Nanobody variants against the active-site face of thioredoxin

The active-site face of thioredoxin presents an exposed tryptophan and a low hydrophobic patch, bordered by charged side chains and open backbone groups. A binder has to cover the nonpolar surface without stranding those polar groups away from water. Every structure and binding outcome here comes from computation, and none from experiment.

Target sequence: MAVGHTTDADFEKDVLKAEGTILVDFWAEWCGPCRALGPKLEEISNEMDEVKIIKVNVDENPGAPARYGVRGIPTMIVFKDGQEVEQIVGNYPKENIVEVLQKHI

Starting nanobody: EVQLVESGGGLVQPGGSLTLSCAASGSGFIIDSFAWYRQAPGKKRELVAGIDSDLYTAYADSVKGRFTISRDNAKNSVYLQMNSLRAEDTAVYYCAVLVLREGWELHWGQGTLVTVSS

Modelled complex:
């Protein structure tokens, strides 16, 4: 499954009212560790059909990161059936992200 | 504690140039990336330019070809060279820095005003 994108306007529809396990990645283009995380998320999205991965560009969409207290990037927030269940702050190894996601599928 | 001090703002005529500077100070963190943002009255704050530790740069479409971001790691500083300034560039310009301390943190300066006017 391809990594998706959402906006402040669509966040409720795409994340909060969606069923299943969704990882939301808060990122910015100028952020080095954010760019290093991207390929790992693409791999996970292709390998785990049970999880949907959605990116939010914080420069274009300041509302969602503010709502969830995102003070640093990259930050990943895992939602299960619209409820926040995990927060991963930083660029972590792929295995660690997969372990967190597996707890909620 | 991370402290950011912007400087270099001022009044300039259309077509003119300014250089903005931002110095990061404090201890207990590693600087990764810098960015410049701006906010005009009544508008949302927007990214102007960013630069990471590998000197990868990103620019807003509205400033490409006119603005250049650079950094001096020895001085923990970031610069924004602004050329061919237009009235639409009038805004408060904010420095932001991404640092690693216990986790990744984004910190903001107080802002410096740039006014482009005849």

Numbering is sequential along each chain, with no antibody scheme. In the starting model, binder residues S33, A35, Y37, L47, L98 and L106 surround the target's W30, while CDR2 meets target E29, G32 and R35. Each step makes one or more swaps in the current lead, initially this design.

The first step is L98→F, in CDR3, where the leucine rests against target W30, C31 and P33. After this swap, the binder is predicted to show a large loss in affinity. No reliable pose emerges, perhaps because a rigid ring cannot fit the leucine's space. L98 stays.

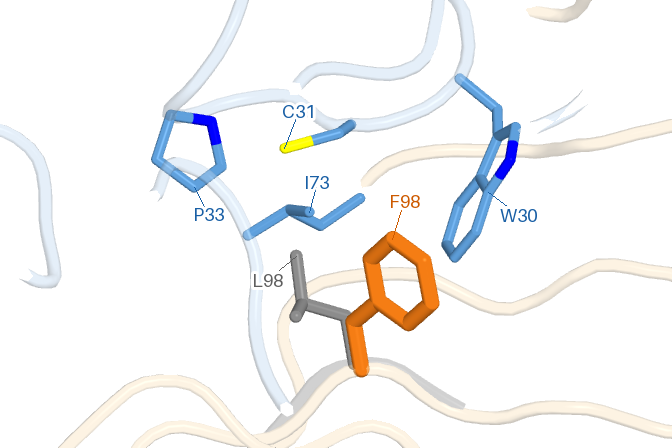
L98→F laid onto the earlier pose beside target W30, C31, P33 and I73, with the old side chain gray, the new one orange and target residues blue. Here and below, any dashes link polar atoms that lie close in one sampled model; a bond that most other predictions lack is treated as absent in the text.

F34→L changes a CDR1 residue that only grazes target W30. According to the prediction, the variant binds about as well as the current lead. Leucine is just as marginal a contact, which may explain the indifference. The swap is not kept.

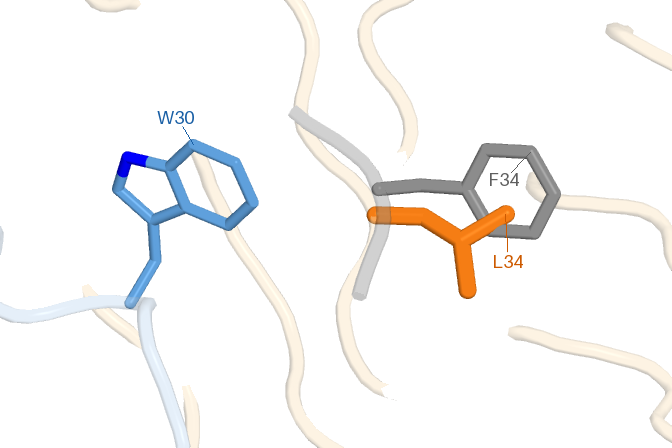
F34→L beside target W30.

D52→A removes a CDR2 carboxylate that lies against target G32 and forms a salt bridge with target R35. The modelled binder is neither appreciably tighter nor looser. Alanine merely brushes target W30 and R35, but binder D54 picks up a salt bridge to that arginine, probably compensating. The current lead keeps D52.

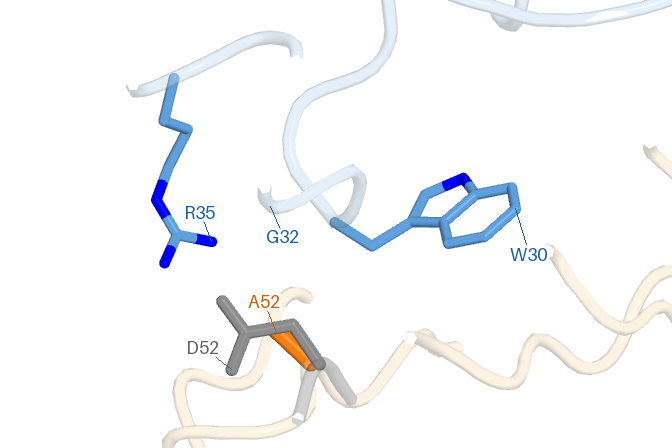
D52→A with target W30, G32 and R35.

F34→W/L106→I pairs the peripheral CDR1 position with a CDR3 leucine that touches target W30 and makes a backbone-to-backbone hydrogen bond with target R71. This variant is expected to gain affinity, and it becomes the current lead. I106 keeps both interactions and adds target I73, W34 still hardly reaches W30, and binder Y37 loses its packing against W30. Isoleucine's branching may suit the hydrophobic patch better, though neither swap is tested alone.

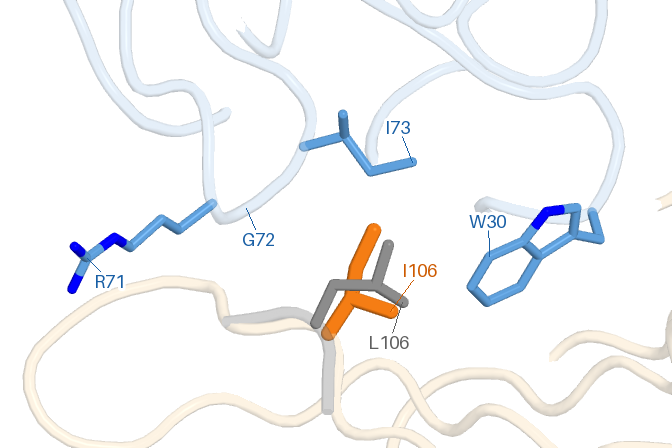
L106→I with target W30, R71, G72 and I73.

A35→T enlarges a CDR1 alanine that sits against target W30. The computed takeaway is that binding deteriorates. The model finds no dependable pose, and a plausible reading is that a branched, polar side chain crowds the indole where a methyl fits. A35 stays.

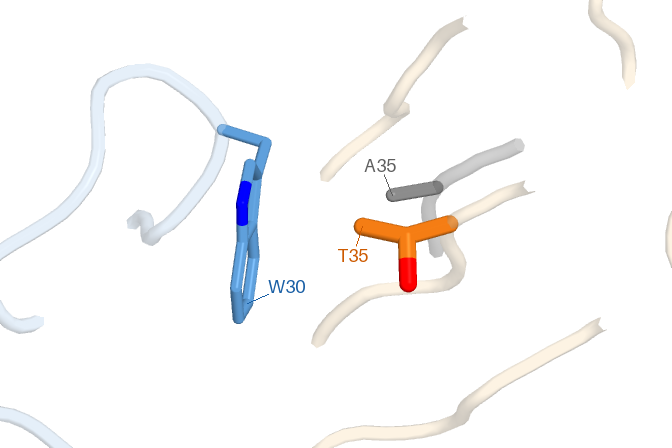
A35→T beside target W30.

L98→V/E105→T alters two CDR3 residues: the leucine now contacts target W30, C31, P33 and I73, and the glutamate skims target R71 and G72. The pair is a predicted loss for binding and is dropped. Valine holds W30 and I73 but gives up C31 and P33, T105 remains peripheral, and binder Y37 regains its packing on W30. Valine's shorter reach is the likelier cause, although the effects are not separated.

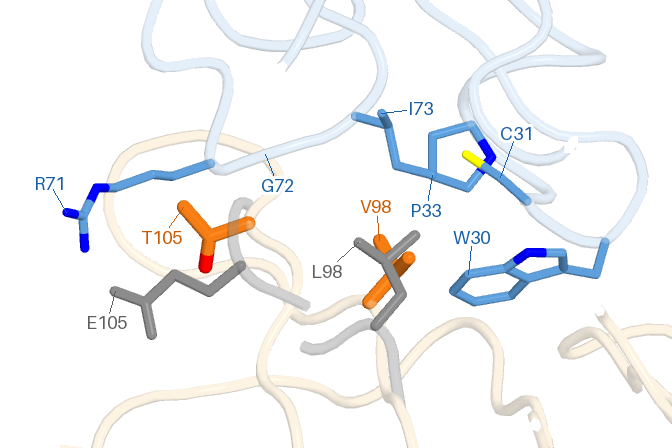
L98→V/E105→T with target W30, C31, P33, R71, G72 and I73.

L98→N puts an amide in place of the same leucine, amid target W30, C31, P33 and I73. With it, the binder is expected to show lower affinity than the current lead, and no pose is convincing. Asparagine is close to leucine in size, so its polarity is probably the trouble. L98 is retained.

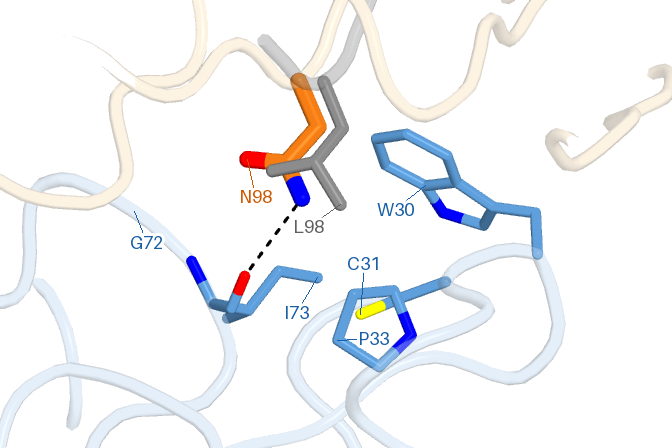
L98→N with target W30, C31, P33, G72 and I73.

W104→M/I106→Y replaces a CDR3 tryptophan lying on target P33 and G90, along with the isoleucine against target W30 and I73. According to the prediction, this variant binds far worse, so it is set aside. Tyrosine may be too bulky at 106, but without a trustworthy pose the blame cannot be assigned.

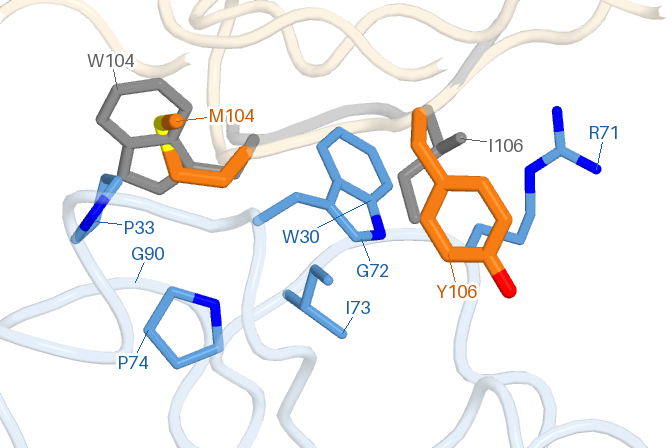
W104→M/I106→Y with target W30, P33, R71, G72, I73, P74 and G90.

G103→E adds a side chain at a CDR3 position with no consistent target contact. In the model, it makes a tighter binder, which becomes the current lead. The glutamate lies against target V89 with no salt bridge, so the benefit may come from its methylenes covering more surface.

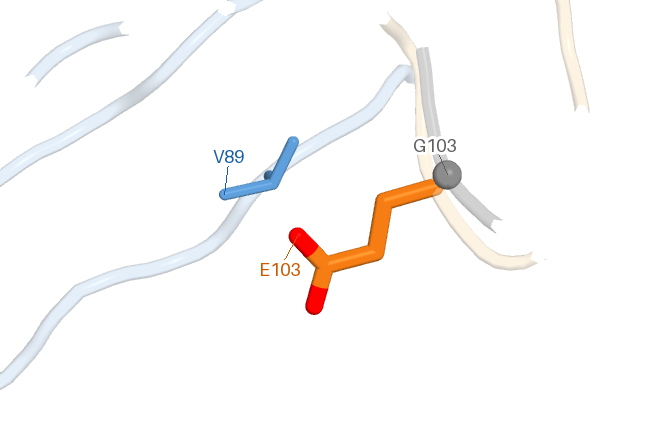
G103→E beside target V89.

W34→Y/Y56→R changes the residue at the fringe of target W30 and a CDR2 tyrosine that hydrogen-bonds to target E29 and leans on E29 and R35. The variant is predicted to lose affinity. Y34 remains marginal, while R56 loses E29 and brings its positive charge close to target R35. That exchange plausibly outweighs a new hydrogen bond from binder D32 to the backbone of target G32, though Y34 may contribute. Neither swap is kept.

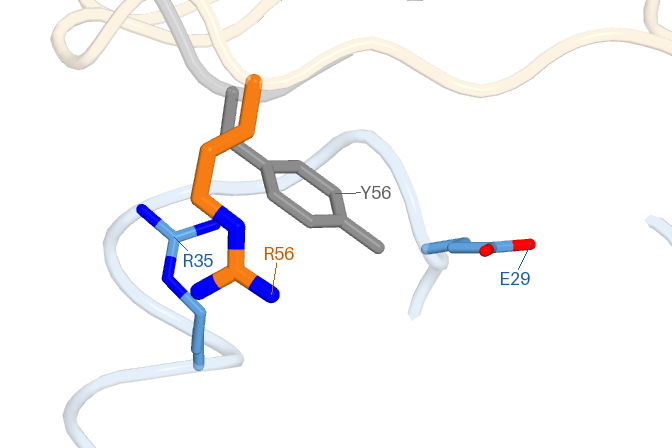
Y56→R with target E29 and R35.

L98→R/E105→L puts a charge where leucine meets target W30, C31, P33 and I73, and removes one at the edge of target R71 and G72. The takeaway is that predicted binding deteriorates sharply. The pose shifts: R98 forms a salt bridge with target D59 but keeps only W30 of its old partners, L105 has no steady contact, and binder W104 meets target R71. Binder Y37 loses its hold on D59, and binder S33 its hydrogen bond to target G32. The new ion pair seems a poor trade for all this, and both swaps are discarded.

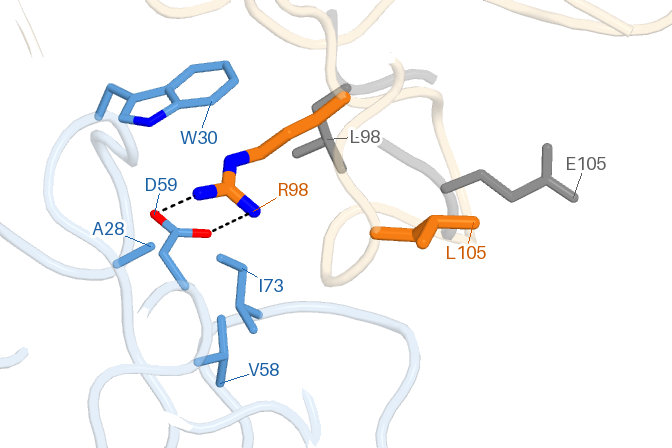
L98→R/E105→L, with the old binder laid onto the new pose, near target A28, W30, V58, D59 and I73.

G50→L replaces a CDR2 glycine in faint contact with target W30. It is a large computed loss for binding, with no credible pose. The glycine may be valuable for the room it leaves the indole, and it stays.

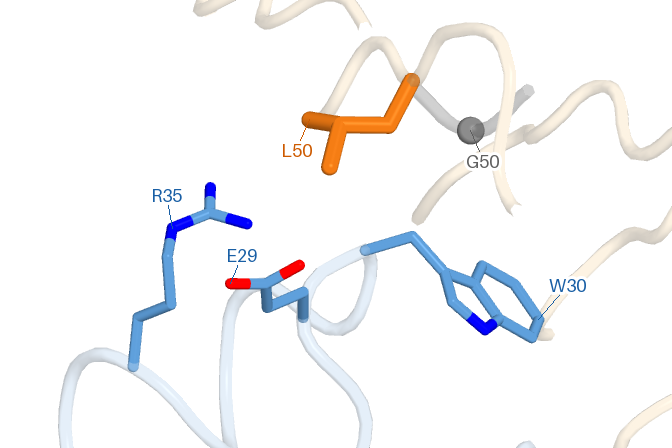
G50→L with target E29, W30 and R35.

I106→A trims the residue that now contacts target W30, G72 and I73 and bonds to the backbone of target R71. After this swap, predicted affinity falls far below that of the current lead. Alanine only brushes R71 and G72, and the backbone bond disappears. Packing is also lost between binder Y56 and target E29, and between binder E103 and target V89. The isoleucine appears to brace the wider interface and is retained.

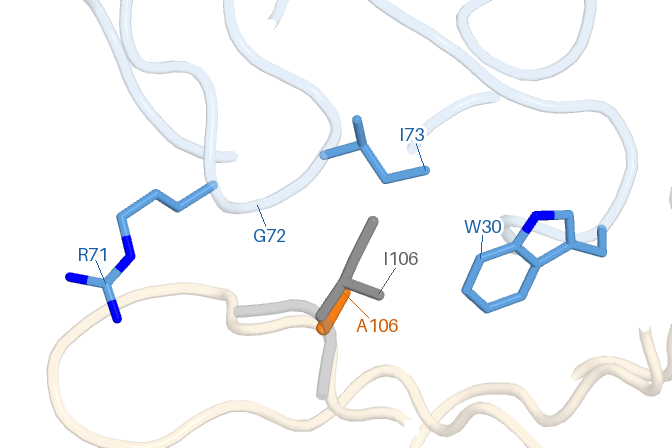
I106→A with target W30, R71, G72 and I73.

G50→S gives a small polar side chain to the glycine bordering target W30. According to the prediction, this variant binds far worse and has no well-defined pose. Since serine and leucine both fare badly, lack of space is a likelier explanation than polarity. G50 stays.

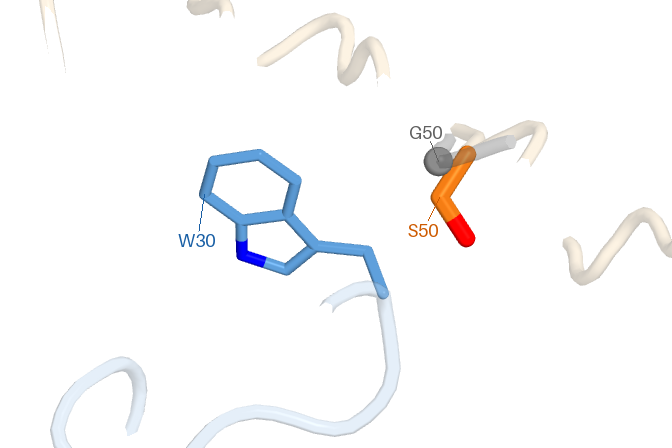
G50→S beside target W30.

S33→I replaces a CDR1 serine that touches target W30 and hydrogen-bonds to the target backbone at W30 and G32. It is expected to make a much looser binder, and the model cannot place it reliably. Isoleucine adds bulk and lacks a hydroxyl, probably leaving those backbone groups unsatisfied. S33 stays.

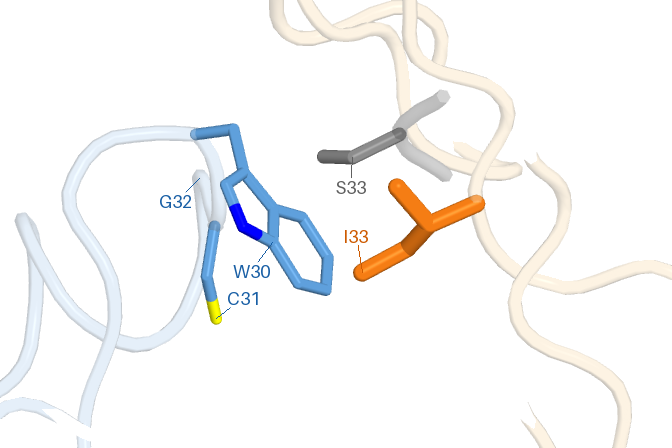
S33→I with target W30, C31 and G32.

W104→L exchanges the CDR3 indole on target P33 and G90 for a smaller aliphatic group. The variant is predicted to gain affinity and becomes the current lead. Leucine keeps P33 and loses G90, so the contacts alone do not explain the gain.

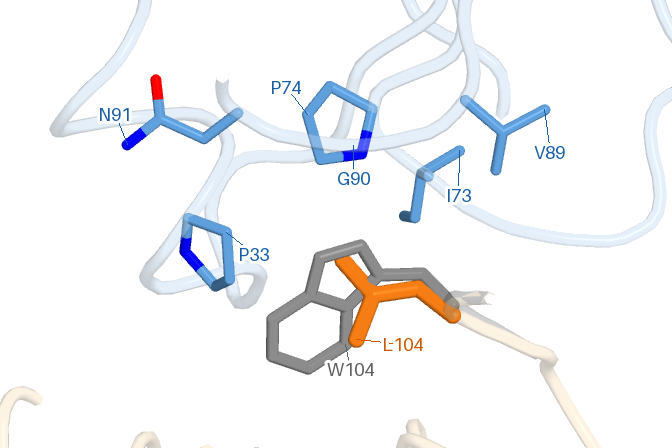
W104→L with target P33, I73, P74, V89, G90 and N91.

Y56→E/L104→Y changes the tyrosine that bonds to target E29 and rests on R35, together with the leucine on target P33. Here the takeaway is that computed binding holds roughly steady. E56 loses the hydrogen bond and scarcely reaches R35, while Y104 covers target P33 and G90. The swaps may offset each other, or both may matter little. The current lead is unchanged.

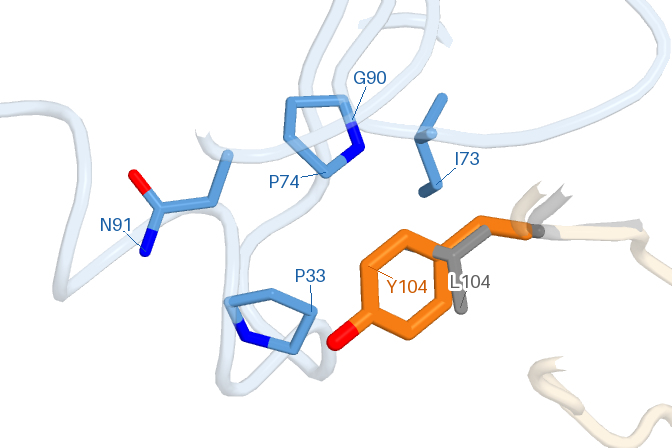
L104→Y with target P33, I73, P74, G90 and N91.

The best design of the series carries F34→W/G103→E/W104→L/L106→I. It is predicted to bind far better than the start, with moderate confidence in the modelled interface.

Final nanobody: EVQLVESGGGLVQPGGSLTLSCAASGSGFIIDSWAWYRQAPGKKRELVAGIDSDLYTAYADSVKGRFTISRDNAKNSVYLQMNSLRAEDTAVYYCAVLVLREELEIHWGQGTLVTVSS

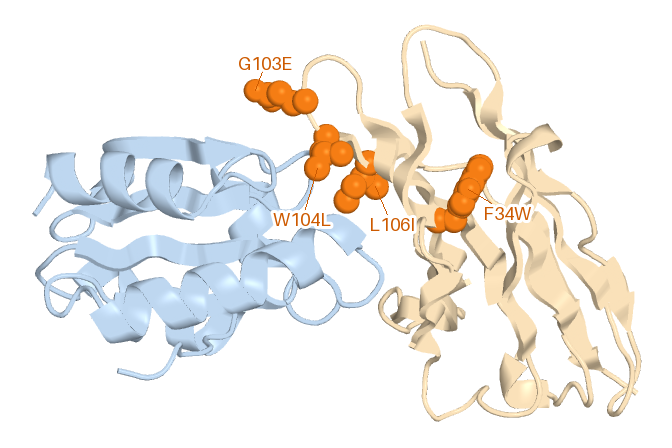
The final complex, with the target pale blue, the binder pale orange and side chains that differ from the start as orange spheres.

The predictions favor a close-fitting pocket around target W30. On the binder, that means glycine at 50, alanine at 35 and a serine at 33 that bonds to the target backbone. Binder Y37 and L47 complete the pocket, though neither is varied. In CDR3, they favor medium-sized aliphatic side chains: leucine at 98 across target W30, C31 and P33, isoleucine at 106 against target W30 and I73 with its backbone bonded to R71, and leucine at 104 on target P33. Glutamate at 103 extends the contact to target V89.

The polar rim looks more forgiving, since binder D52 can go when a neighbor takes over its salt bridge, but a positive charge facing target R35 appears unwelcome. Above all, the predictions disfavor added bulk at binder positions 33, 35 and 50, an aromatic or polar residue at 98, and truncation at 106.